# A nanobody on a helical face of a DUF4242 protein

The surface this nanobody covers is mostly one helix, acidic at one end and hydrophobic toward the other. It belongs to a DUF4242 domain-containing protein from a Dehalococcoidia bacterium. All structures here are computed models, and the outcomes are predictions drawn from them, not measurements.

Target sequence: MPLYRIRRDVGEISQEDLDAASFRAIVCAPQFPGLKWVRSYWDRFGGRLDCIYEAVNAEQLEEHARVSRIPCDEVSEVTEMLPDTYLHG

Starting nanobody: QVQLQESGGGLVQAGGSLRLSCAASGNTFSIKMMGWYRQAPGKEREFVAAIKRSGSPFYADSVKGRFTISRDNAKNTVYLQMNSLKPEDTAVYYCLSAPDAYWGQGTQVTVSS

Predicted complex (target, then binder):
């Protein structure tokens, strides 16, 4: 399954609003077969979320963001790099 | 396999109050959050409020200060106390659970002028 990074320009978002966005993303996800939230990184002072998803294509993630009412400012296909691949064997 | 049952909807005058309940049954230990969406006629469903198992609530801006969500973990039940109701709060209110995204059948709330 392709892996994507989504940049979300959220500005000065509270923890409460981030929890609400996460809830919306979770409950809207079943409409999109193959879409799976992997992890996110919150740059609190930079006002950005970087969300890592598995998805069929970028358009699926854009529609999920529209339905969930969450910012979707850039979607890029990415490849994960893990230290364990290089450091342990 | 979670079933969600809403109750407490009805007709109320503007400025009034209602309390919705949602009881979860089945495989409830997997539930991390419960909450509410609503859908007014001709509009898309919108988030209202939810609460973590820890008791930490979160709200949509349109209801903040007027609605209070709470939960009873022993009963696997969440409550939505709706005060200062306005005609624009008229909608079908749906209970939800997460992460597995189960939805209830909905309960009608109608706020008259």
């Amino acid at each position: 399954m392709p892996l994507y990074r989504i940049r979300r320009d959220v500005g000065e978002i509270s923890q409460e609003d981030l929890d609400a966005a996460s809830f919306r993303a979770i409950v809207c996800a079943p409409q999109f077969p193959g879409l799976k939230w992997v992890r996110s990184y919150w740059d609190r002072f930079g006002g950005r979320l970087d969300c890592i998803y598995e998805a069929v294509n970028a358009e699926q993630l854009e529609e999920h963001a529209r339905v969930s009412r969450i910012p979707c400012d850039e979607v890029s296909e990415v490849t994960e790099m893990l230290p364990d691949t290089y450091l342990h064997g | 396999q979670v079933q969600l049952q809403e109750s407490g909807g009805g007709l109320v005058q503007a400025g009034g109050s209602l309390r919705l309940s949602c009881a979860a049954s089945g495989n409830t230990f997997s539930i991390k959050m419960m909450g509410w969406y609503r859908q007014a006629p001709g509009k898309e469903r919108e988030f209202v409020a939810a609460i973590k198992r820890s008791g930490s609530p979160f709200y949509a801006d349109s209801v903040k200060g007027r609605f209070t969500i709470s939960r009873d973990n022993a009963k696997n039940t969440v409550y939505l106390q709706m005060n200062s109701l306005k005609p624009e709060d008229t909608a079908v209110y749906y209970c939800l659970s997460a992460p597995d995204a189960y939805w209830g059948q909905g309960t009608q709330v109608t706020v008259s002028s």

Numbering runs sequentially along each chain, without an antibody scheme. At the start, the binder's Met33, Tyr37, Phe47, Ala50, Phe58 and Ala98 surround target Phe23, while Tyr37, Leu96 and Ala101 meet target Val27. Binder Lys52 forms a salt bridge with target Asp19, and binder Glu44 pairs with target Arg66 and Arg69. Each round makes one binder substitution in the best design so far.

## Round 1: p.Tyr59Arg

With p.Tyr59Arg in CDR2, the design scores above the starting nanobody. Arginine keeps the backbone hydrogen bond to target Glu16 and adds a salt bridge to it, a plausible source of the gain. Elsewhere, binder Leu96 picks up target Phe23 and binder Glu44 loses target Arg66. Arg59 is carried forward.

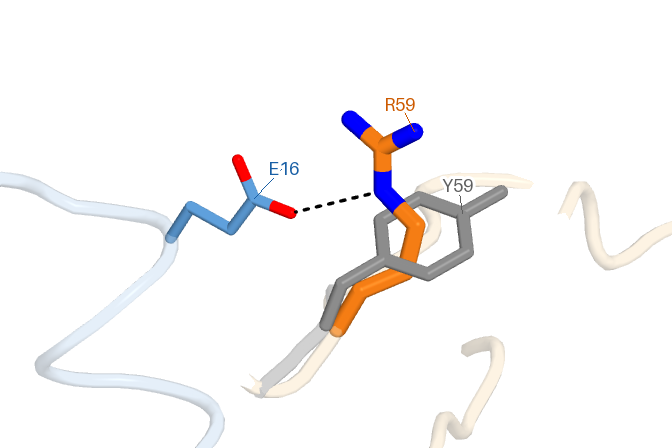
The p.Tyr59Arg substitution beside target Glu16, with the old side chain gray, the new one orange and target residues blue. Here and below, any dashes link polar atoms that lie close in one sampled model; only those that persist from model to model count as bonds in the text.

## Round 2: p.Ala98Gly

In CDR3, p.Ala98Gly scores far below the best design so far. Alanine's methyl group rests on target Phe23, whereas glycine makes no steady contact. Binder Ala101 also loses target Pro30, although binder Lys64 gains target Glu16. Removing the methyl probably leaves a gap and loosens the loop, so Ala98 stays.

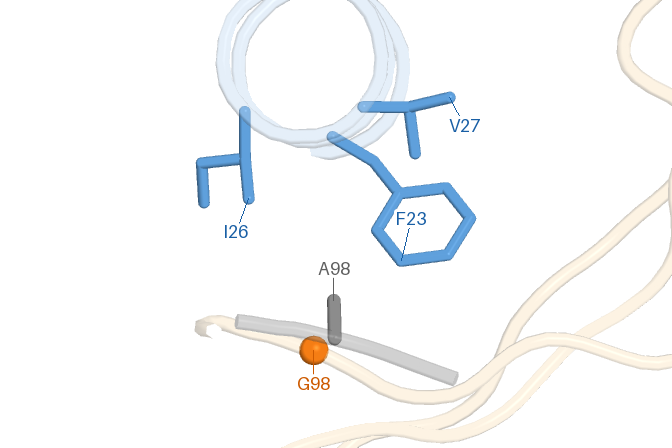
The p.Ala98Gly substitution with target Phe23, Ile26 and Val27.

## Round 3: p.Phe58Ile

The CDR2 substitution p.Phe58Ile also scores far below the best design so far. Phenylalanine lies across target Glu16, Asp19, Ala20 and Phe23, and isoleucine keeps all but Phe23. Hydrophobicity alone seems insufficient without the ring's reach and flat shape.

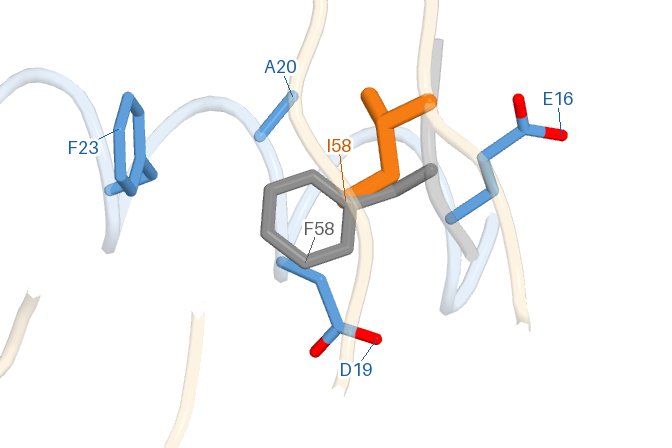
The p.Phe58Ile substitution with target Glu16, Asp19, Ala20 and Phe23.

## Round 4: p.Pro99Phe

Introducing p.Pro99Phe in CDR3 gives a design that scores far below the best so far. Proline only grazes target Ile26, and phenylalanine finds no stable partner. Binder Trp103 gains target Val27, while binder Ala101 loses target Pro30. So light a contact hardly explains the drop; proline may instead matter by restraining the loop's backbone.

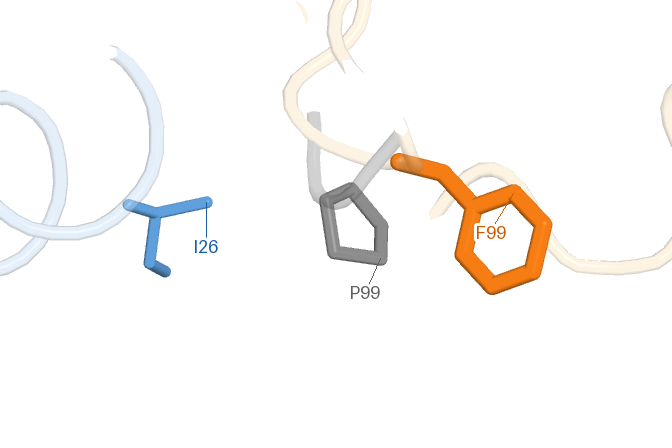
The p.Pro99Phe substitution near target Ile26.

## Round 5: p.Lys52Ile

The p.Lys52Ile variant, in CDR2, scores far below the best design so far. Lysine both leans against target Asp19 and pairs with its charge. Isoleucine does neither, presumably because a short hydrocarbon has little to offer a carboxylate.

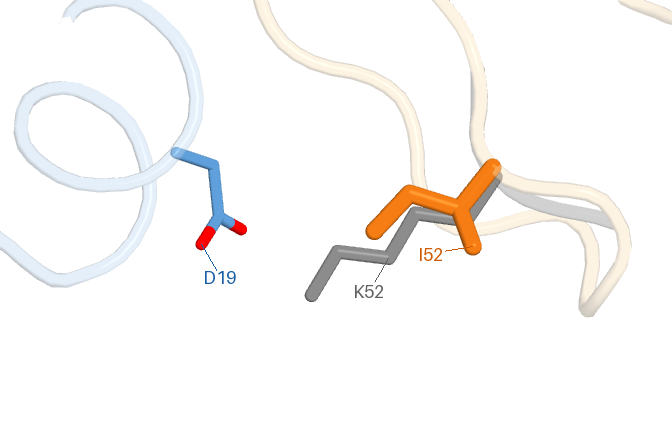
The p.Lys52Ile substitution near target Asp19.

## Round 6: p.Ala101Thr

With p.Ala101Thr in CDR3, the nanobody scores above the best design so far. Alanine sits against target Val27 and Pro30, while threonine merely brushes Ile26 and Val27. Binder Trp103 now settles on Val27, but it does so in round 4 too, so the contacts do not clearly explain the gain. Thr101 is kept alongside Arg59.

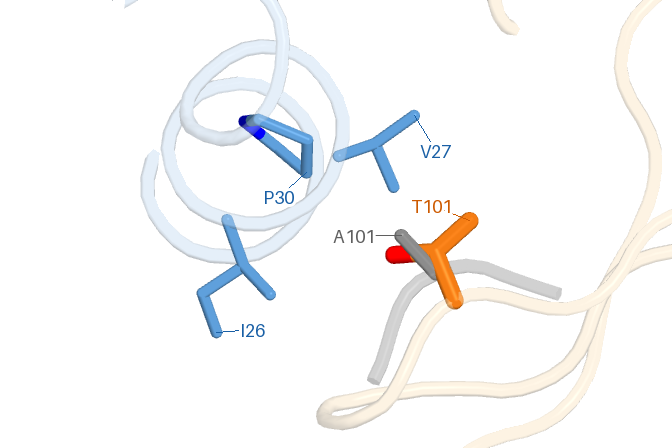
The p.Ala101Thr substitution with target Ile26, Val27 and Pro30.

## Round 7: p.Pro99Leu

Against this updated design, p.Pro99Leu scores far below. Leucine loses proline's faint touch on target Ile26 and makes no lasting contact of its own. Binder Thr101 moves closer onto target Val27, but binder Leu96 and Trp103 lose that residue, and Leu96 also leaves target Phe23. These changes among neighbors support the idea that proline organizes CDR3.

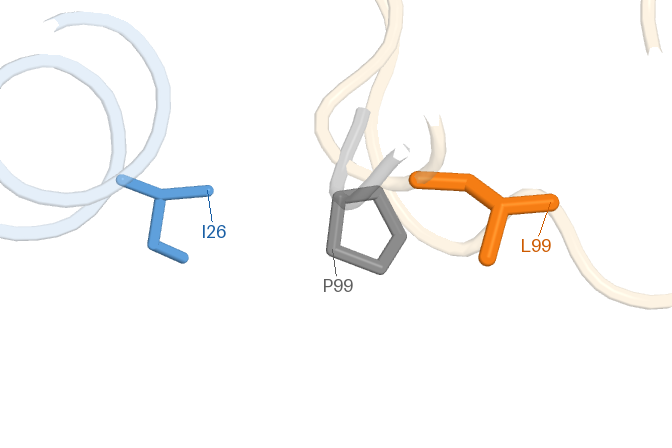
The p.Pro99Leu substitution near target Ile26.

## Round 8: p.Phe58Tyr

Adding a hydroxyl through p.Phe58Tyr yields a variant that scores far below the best design so far. Phenylalanine's contacts along the target helix give way to a complex that cannot be modeled reliably. There may be no room or partner for the hydroxyl, but an uncertain structure cannot establish that.

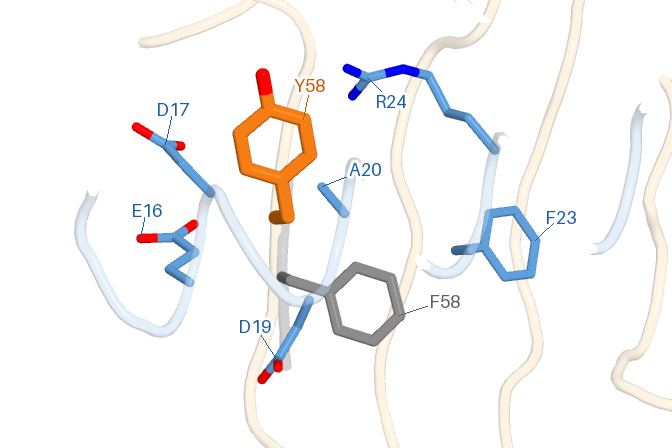
The p.Phe58Tyr substitution with target Glu16, Asp17, Asp19, Ala20, Phe23 and Arg24.

## Round 9: p.Ala50Thr

In CDR2, p.Ala50Thr scores far below the best design so far. Threonine keeps alanine's contact with target Phe23 and adds Ala20. However, binder Phe58 trades target Asp19 and Phe23 for Asp17, and binder Arg59 loses its backbone hydrogen bond to target Glu16. New contacts from binder Met33 to target Asp19 and binder Glu44 to target Arg66 do not compensate. The branched side chain appears to disturb a close fit.

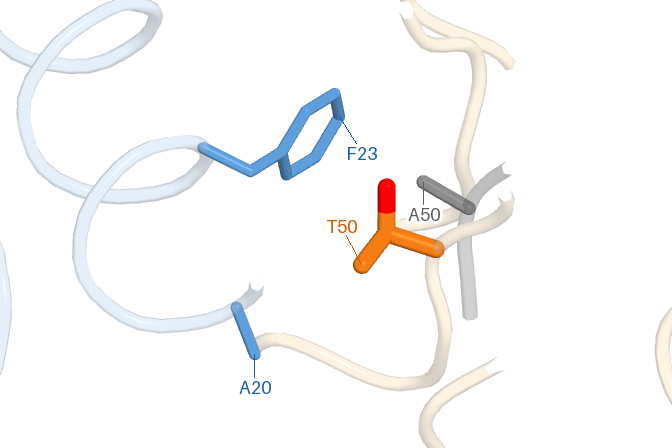
The p.Ala50Thr substitution with target Ala20 and Phe23.

## Round 10: p.Arg59Tyr

The reversion p.Arg59Tyr scores below the best design so far. The backbone hydrogen bond to target Glu16 survives, but the salt bridge goes. This mirrors round 1, now with Thr101 present, and strengthens the inference that the charge pair helps. Arg59 stays.

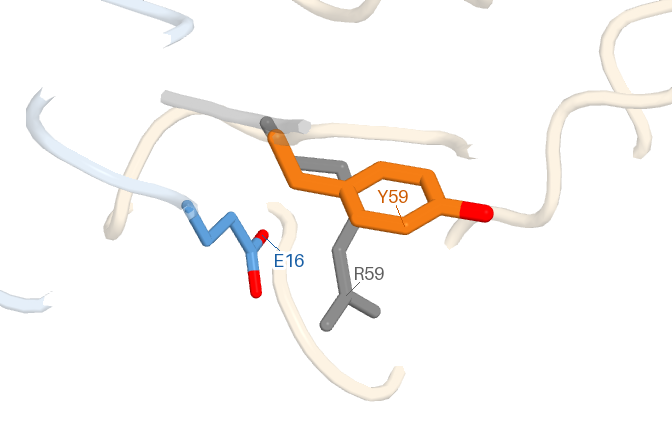
The p.Arg59Tyr substitution beside target Glu16.

## Round 11: p.Phe58Glu

With p.Phe58Glu, the design scores far below the best so far. No dependable binding geometry emerges to compare with phenylalanine's. Beyond losing the ring, the substitution would put a negative charge near target Glu16 and Asp19, which is likely unfavorable.

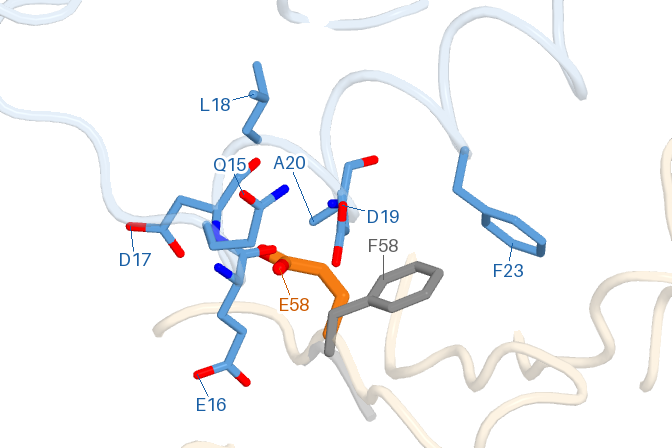
The p.Phe58Glu variant laid onto the earlier design's pose, with target residues including Glu16, Asp19, Ala20 and Phe23.

## Round 12: p.Ala50Trp

The p.Ala50Trp variant scores far below the best design so far. Where alanine fits against target Phe23, tryptophan leaves the nanobody's placement uncertain. An indole is probably too bulky for a site that already accommodates threonine poorly.

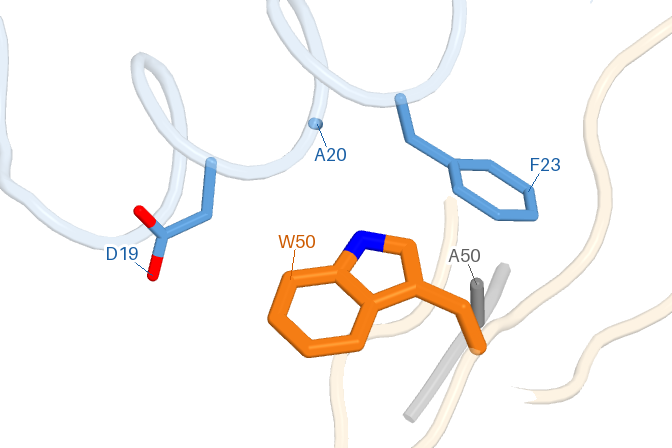
The p.Ala50Trp substitution with target Asp19, Ala20 and Phe23.

## Round 13: p.Phe58Arg

Placing a positive charge with p.Phe58Arg produces a design that scores far below the best so far. Arginine might seem suited to the target's nearby acids, yet no trustworthy complex results. Charge apparently cannot replace phenylalanine's packing against target Ala20 and Phe23.

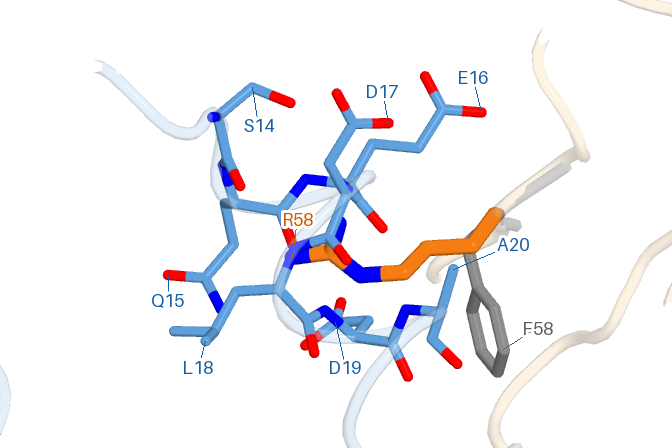
The p.Phe58Arg variant laid onto the earlier design's pose, with target residues including Glu16, Asp17, Asp19 and Ala20.

## Round 14: p.Phe58Asn

Next, p.Phe58Asn scores far below the best design so far. Like isoleucine, asparagine retains target Glu16, Asp19 and Ala20 but misses Phe23. Binder Lys52 also stops packing against Asp19, and binder Ala98 against Phe23, suggesting that the ring helps seat the surrounding interface.

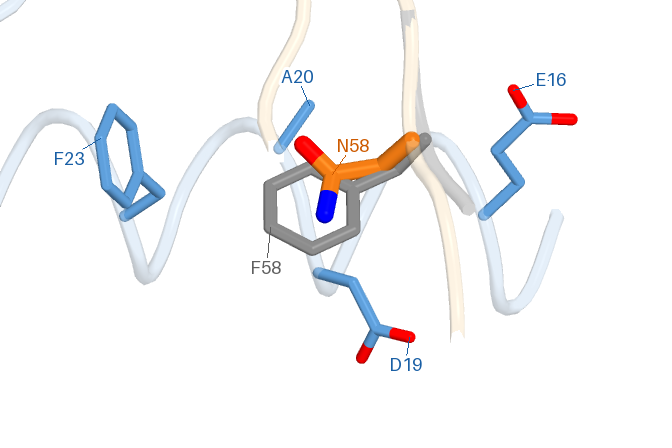
The p.Phe58Asn substitution with target Glu16, Asp19, Ala20 and Phe23.

## Round 15: p.Phe58His

The aromatic exchange p.Phe58His scores far below the best design so far. The model again fails to settle on a convincing complex. Histidine's ring is smaller and more polar, and taken with tyrosine, this suggests that the site needs phenylalanine's particular size and nonpolar surface.

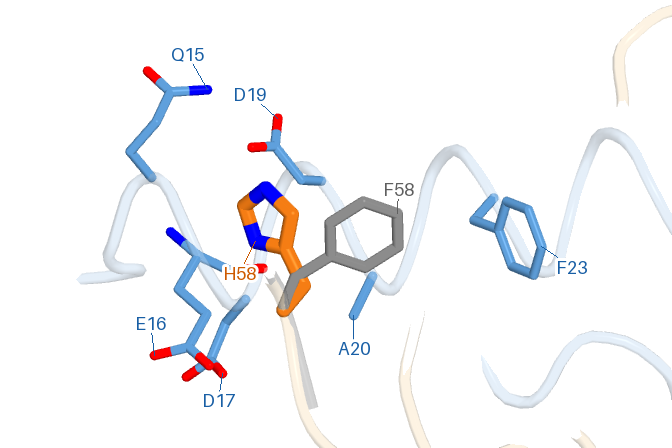
The p.Phe58His variant laid onto the earlier design's pose, with target residues including Glu16, Asp19, Ala20 and Phe23.

## Round 16: p.Lys52Tyr

A design carrying p.Lys52Tyr scores far below the best so far. Tyrosine still lies against target Asp19, with a hydrogen bond replacing the salt bridge. Since isoleucine and tyrosine both lose the charge pair and both fare poorly, positive charge is probably what counts here.

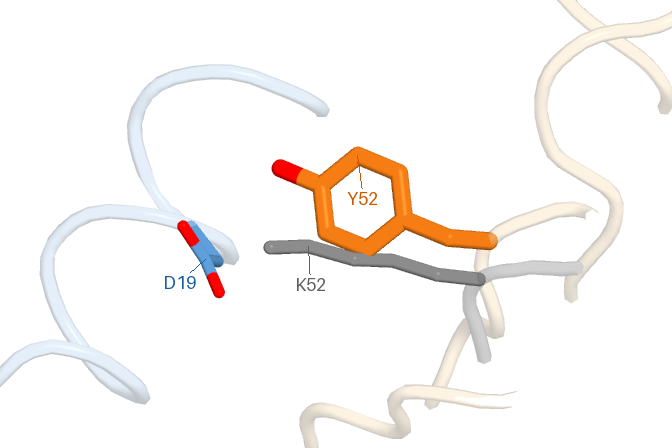
The p.Lys52Tyr substitution beside target Asp19.

## Round 17: p.Ala50Pro

The p.Ala50Pro design scores far below the best so far. Alanine's contact with target Phe23 is exchanged for a complex too uncertain to interpret. Proline adds bulk, as threonine and tryptophan do, and may also distort the strand by removing a backbone NH.

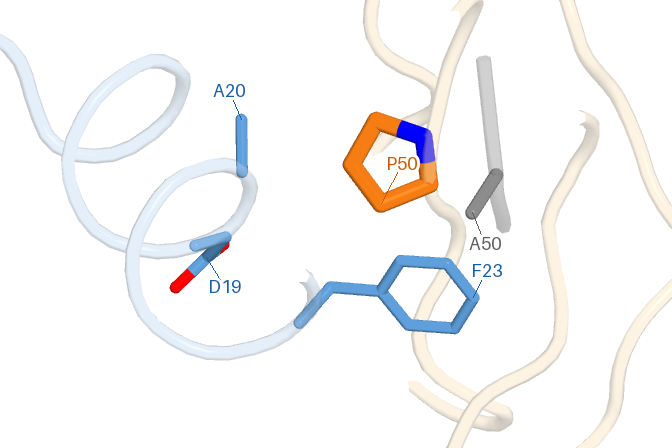
The p.Ala50Pro substitution with target Asp19, Ala20 and Phe23.

## The resulting design

The best design overall comes from round 6 and combines p.Tyr59Arg with p.Ala101Thr. It scores above the start, and its interface is predicted with confidence.

Final nanobody: QVQLQESGGGLVQAGGSLRLSCAASGNTFSIKMMGWYRQAPGKEREFVAAIKRSGSPFRADSVKGRFTISRDNAKNTVYLQMNSLKPEDTAVYYCLSAPDTYWGQGTQVTVSS

In this model, binder Lys64 also forms a salt bridge with target Asp17, although binder Asp61 remains close to that like charge.

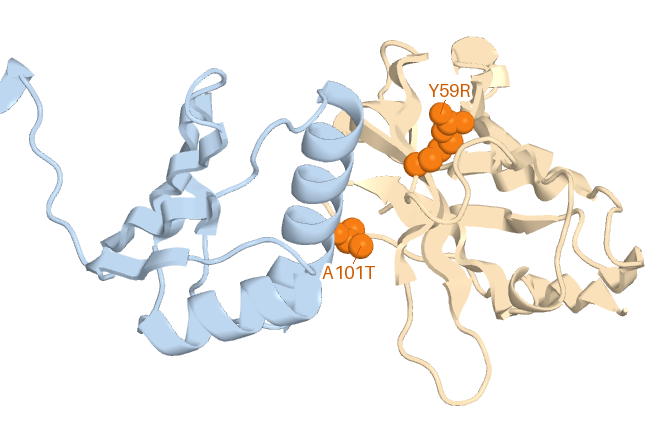
The whole final complex, with the target pale blue, the binder pale orange and the side chains that differ from the start as orange spheres.

## What this target wants

The predictions favor a close, largely nonpolar fit around target Phe23 and Val27. On the binder, that means phenylalanine at 58 and small alanine side chains at 50 and 98. Met33, Tyr37, Phe47, Leu96 and Trp103 complete the packing, though none is tested by substitution. In CDR3, proline is preferred at 99, probably for loop shape, and threonine over alanine at 101, for reasons that remain unclear.

At the helix's acidic end, the models favor positive binder side chains: Lys52 for target Asp19 and Arg59 for target Glu16. They argue against neutralizing either, enlarging position 50, trimming 98 to glycine, putting bulky hydrophobic residues at 99, or replacing Phe58, even with another aromatic ring.